Target, a bacterial glutathione peroxidase: MKKLLYLLILLSSTAMAQGSFYDFKMASIDGETIDFSKYKGQKVLIVNTASECGYTPQYEDLQALHEQFGGKVTVLGFPANNFGGQEPGSNLQIAQFCKKNYGVSFQLFEKIDVVGKNTAPLYTWLEKQTGKAPTWNFCKYLIDENGKVVQFFPSAVNPMDEQVTGLL

Starting binder, a 120-residue nanobody (VHH): QVQLVESGGGLVQAGGSLRLSCAASGFSIMTASIAWFRRAPGKEREFVAYIGAVAGRTEYTDSVKGRFTISRDHAKNTVSLQMNSLRPEDTAVYYCAKVLLFPNGEEYYWGQGTRVTVSA

The site combined target loop residues (Ser51 to Gly54, Gln86 to Gly89, Trp136) with helical ones (Tyr55 and a face running from Gln93 to Tyr102). The binder's CDR1 lay against target Asn101 and Tyr102, CDR2 gathered around Glu52 and Phe97, and CDR3 covered Gly54, Tyr55 and Trp136. Numbering is sequential along each chain and follows no antibody scheme. All structures and binding effects here were computed with a model, not measured.

The first mutant was V54I in CDR2, where valine sat against target Ser51, Glu52, Pro88, Gln93 and Phe97 and hydrogen-bonded to Glu52 through its backbone. Predicted affinity increased, and this became the working design. Isoleucine kept those contacts and also reached target Ile94, so its extra carbon probably filled spare room in a partly hydrophobic pocket.

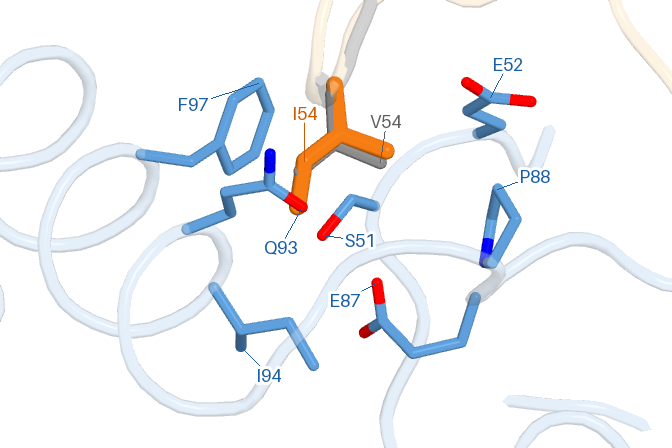
V54I near target Glu52, Pro88, Ile94 and Phe97, with the old side chain gray, the new one orange and target residues blue. Throughout, dashed lines are the polar contacts of just the one model drawn; some don't hold up in repeat predictions, and the text doesn't count them.

G52R replaced a CDR2 glycine that only grazed target Glu52. The swap was predicted to be severely damaging, and the model could not place the binder reliably. Arginine beside a glutamate looks attractive, but there may have been no room for a long side chain.

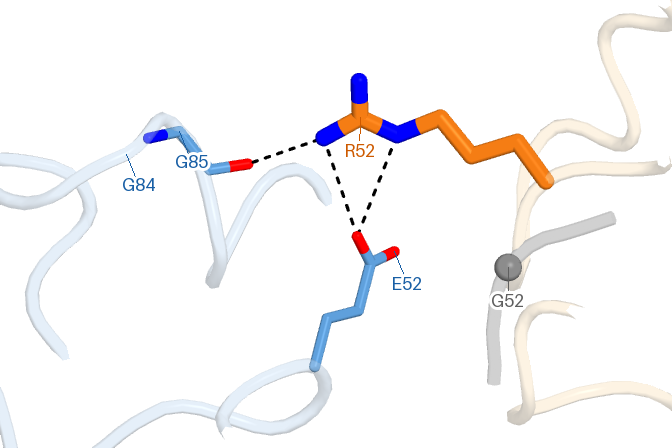
G52R with target Glu52, Gly84 and Gly85.

I54T changed the isoleucine nestled among target Pro88, Ile94 and Phe97. The modelled interface deteriorated sharply, leaving no trustworthy structure to inspect. Threonine is also branched, but it is smaller and carries a hydroxyl, which likely suited those nonpolar neighbours poorly.

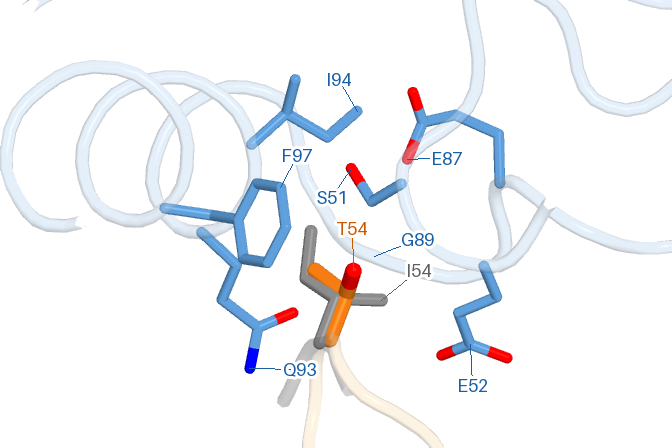
I54T with target Ser51, Glu52, Gln93, Ile94 and Phe97.

In CDR1, M30V shortened a methionine that brushed target Phe97 and Asn101. Predicted affinity decreased, and the binding geometry became uncertain. Such light contacts do not readily explain the loss, though a branched valine might have altered the loop's shape.

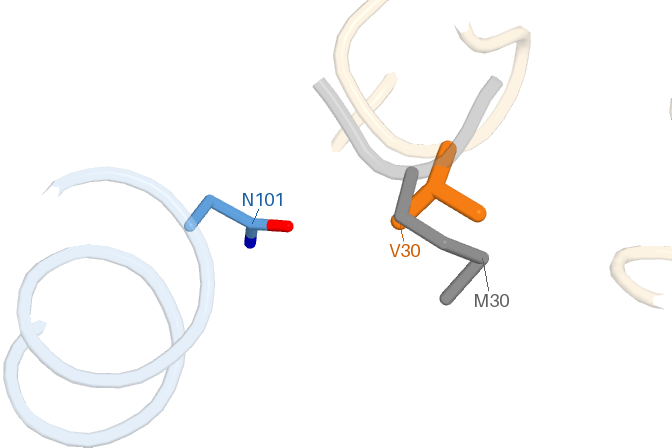
M30V beside target Asn101.

P103A replaced the CDR3 proline resting on target Tyr55 and Trp136. A large drop in predicted affinity followed, with no dependable pose. Proline packs well on aromatic rings and stiffens a loop, and alanine may have given up both benefits.

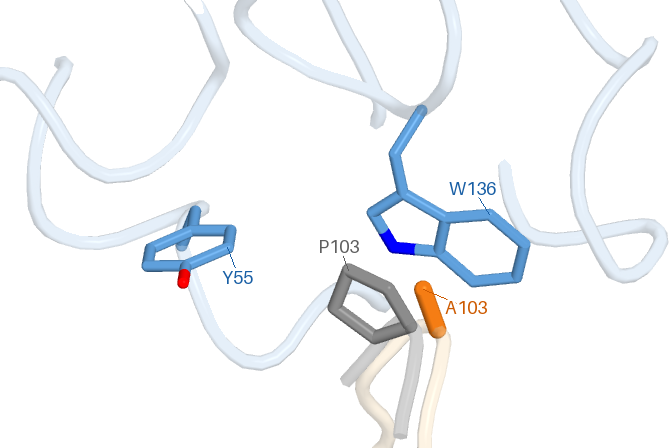
P103A with target Tyr55 and Trp136.

A53V enlarged a CDR2 alanine that touched target Phe97 and made a backbone hydrogen bond to Glu52. It was predicted to be tolerated, with essentially no change, so the working design kept alanine. Valine held those contacts and added packing on target Ser51 and Glu52, but binder Arg57 came off target Pro88, perhaps cancelling the gain.

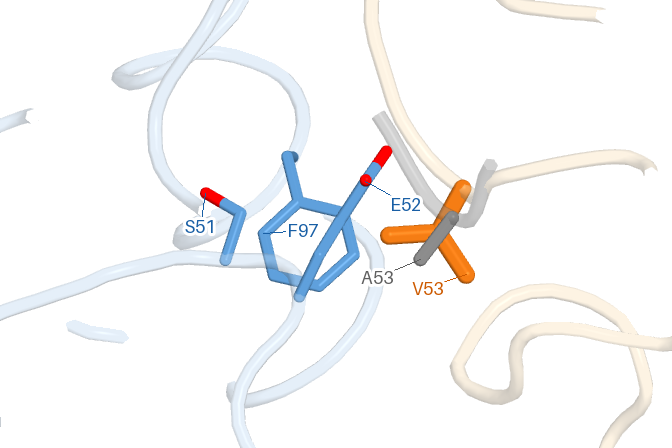
A53V with target Ser51, Glu52 and Phe97.

G52K put lysine in place of the CDR2 glycine at the edge of target Glu52. The modelled interface deteriorated badly, and no convincing complex emerged. As with arginine, crowding is a plausible cause, although the loop could also need a backbone conformation that glycine adopts most easily.

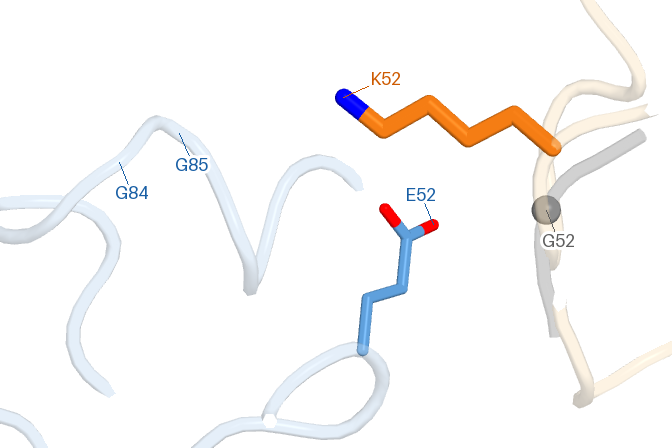
G52K with target Glu52, Gly84 and Gly85.

Next came A53W, at the alanine lying against target Phe97. This was predicted to be highly damaging, and the binder's position was left unresolved. Since valine had fitted, the likely problem was the much greater bulk of the indole ring.

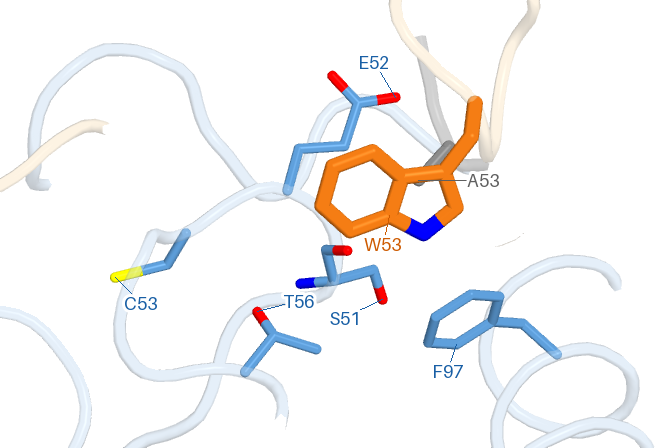
A53W with target Ser51, Glu52, Cys53, Thr56 and Phe97.

I54N introduced an amide where isoleucine spanned the target's Ser51 loop and Phe97 helix. Predicted affinity decreased steeply, without a credible bound arrangement. Burying a polar group is costly unless it finds hydrogen-bond partners, which could account for both asparagine and threonine here.

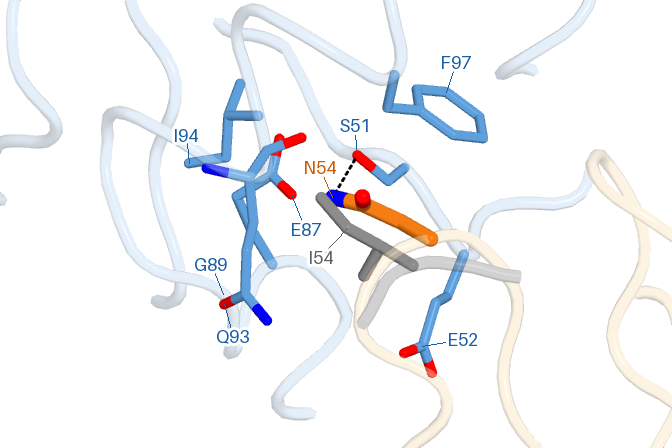
I54N with target Ser51, Glu52, Gln93, Ile94 and Phe97.

S33N lengthened a CDR1 serine that made only marginal contact with target Glu52. The modelled interface improved, and the swap joined V54I in the working design. Asn33 packed against Glu52 and hydrogen-bonded to its backbone, while binder Leu100 eased away from target Gly54. The amide apparently bridged a gap too wide for serine.

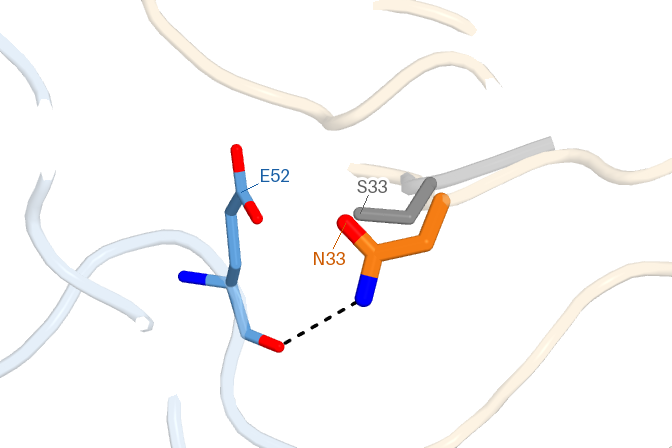
S33N beside target Glu52.

On that background, I54P replaced the isoleucine, which still filled the pocket around target Pro88, Ile94 and Phe97. The swap was predicted to be very damaging, and the model gave no reliable placement. Proline is nonpolar, but its ring probably distorted CDR2 and could not reach as far into the pocket.

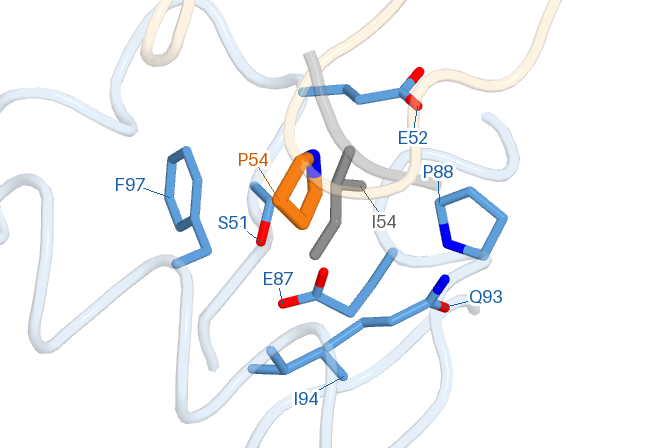
I54P with target Glu52, Pro88, Ile94 and Phe97.

A55R changed the neighbouring CDR2 alanine, which by then only skimmed target Gly89 and Gln93. Predicted affinity fell a long way. The pose was too uncertain to read, but arginine may have been too large for a position so near the target surface.

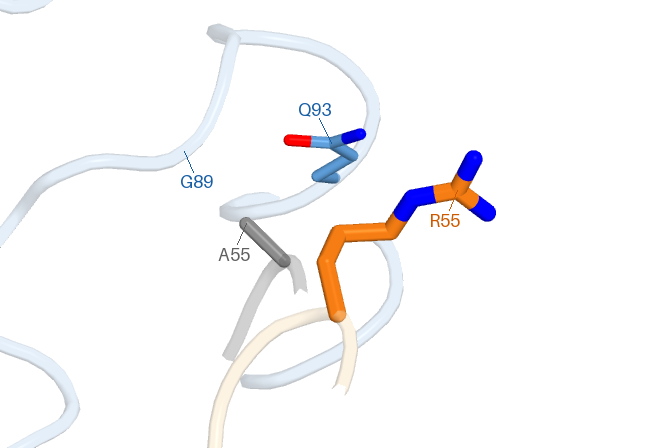
A55R with target Gly89 and Gln93.

In CDR3, L100Y exchanged a leucine that was scarcely in contact with target Gly54. The modelled interface deteriorated. Tyrosine actually packed more fully on Gly54, so the contacts do not explain this result.

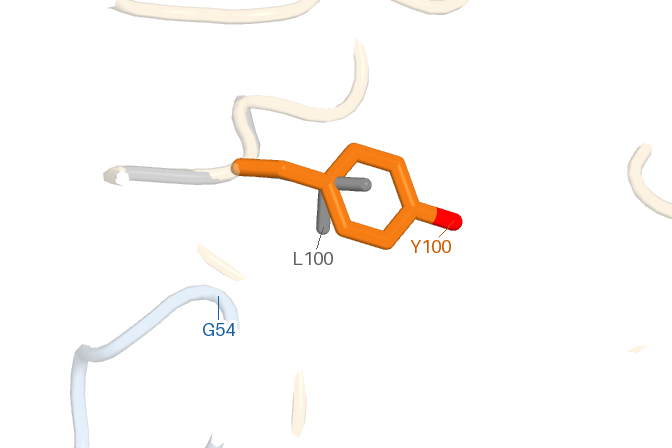
L100Y beside target Gly54.

L101H altered the next CDR3 residue, which leaned on target Gln86 and shared a backbone-to-backbone hydrogen bond with Gly54. It was predicted to be advantageous and was carried into the working design. Histidine preserved both interactions, and binder Met30 gained packing on target Lys100. A polar ring may suit the glutamine better than leucine did, though a small shift of the whole binder could also have contributed.

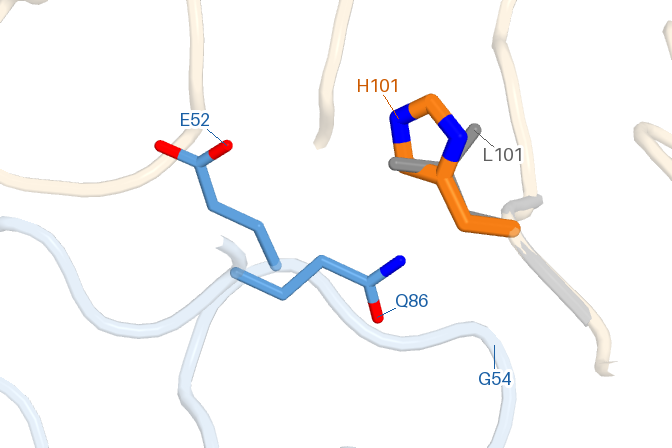
L101H with target Glu52, Gly54 and Gln86.

N33T replaced the CDR1 asparagine that lay against target Glu52 and bonded to its backbone. Predicted affinity decreased greatly. Threonine hardly reached Glu52, binder Tyr50 lost its hydrogen bond to that residue, and binder Met30 left target Lys100. The backbones of binder Ala53 and Ile54 regained hydrogen bonds to Glu52 that had lapsed along the way, but these evidently did not compensate. Like serine, threonine was probably too short.

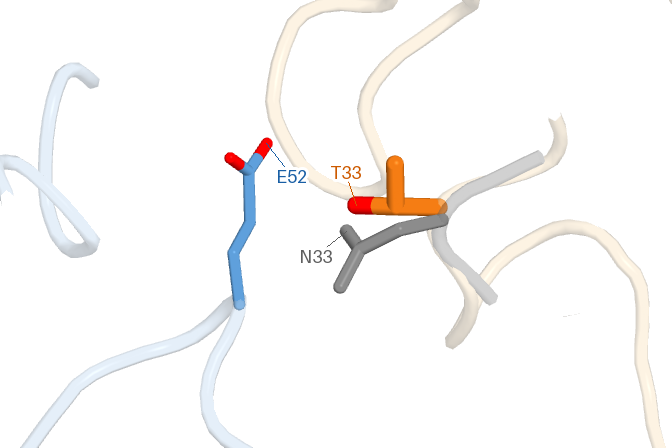
N33T beside target Glu52.

The best design overall carried V54I, S33N and L101H. Its complex was modelled with confidence, and its predicted interface was far better than that of the starting binder.

Final sequence: QVQLVESGGGLVQAGGSLRLSCAASGFSIMTANIAWFRRAPGKEREFVAYIGAIAGRTEYTDSVKGRFTISRDHAKNTVSLQMNSLRPEDTAVYYCAKVLHFPNGEEYYWGQGTRVTVSA

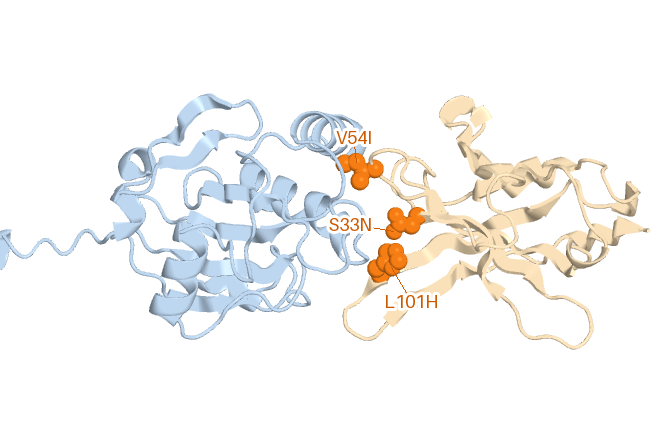
The whole final complex, with the target pale blue, the binder pale orange and the side chains that differ from the start as orange spheres.

Taken together, the predictions favored a binder that meets target Glu52 with well-placed polar groups and fills the adjacent pocket with an aliphatic side chain. That meant asparagine at binder position 33 to reach the Glu52 backbone, Tyr50 as another hydrogen-bond partner, and isoleucine at 54 against target Pro88, Ile94 and Phe97. A salt bridge from binder Arg57 to Glu52 was present at the start but absent from the best model. In CDR3, the predictions favored histidine at 101, with its backbone paired to target Gly54, and proline at 103 against Tyr55 and Trp136. Binder Thr31 and Phe102 supplied further packing, although they, like Tyr50, were never varied.

The CDR2 residues around Ile54 did best when small: glycine at 52, alanine or valine at 53, and alanine at 55. The predictions argued against long, positively charged side chains at 52 or 55, tryptophan at 53, small polar residues or proline at 54, threonine at 33 and alanine at 103. They also preferred methionine to valine at 30 and leucine to tyrosine at 100, so light contact with this target did not mean a position was free to change.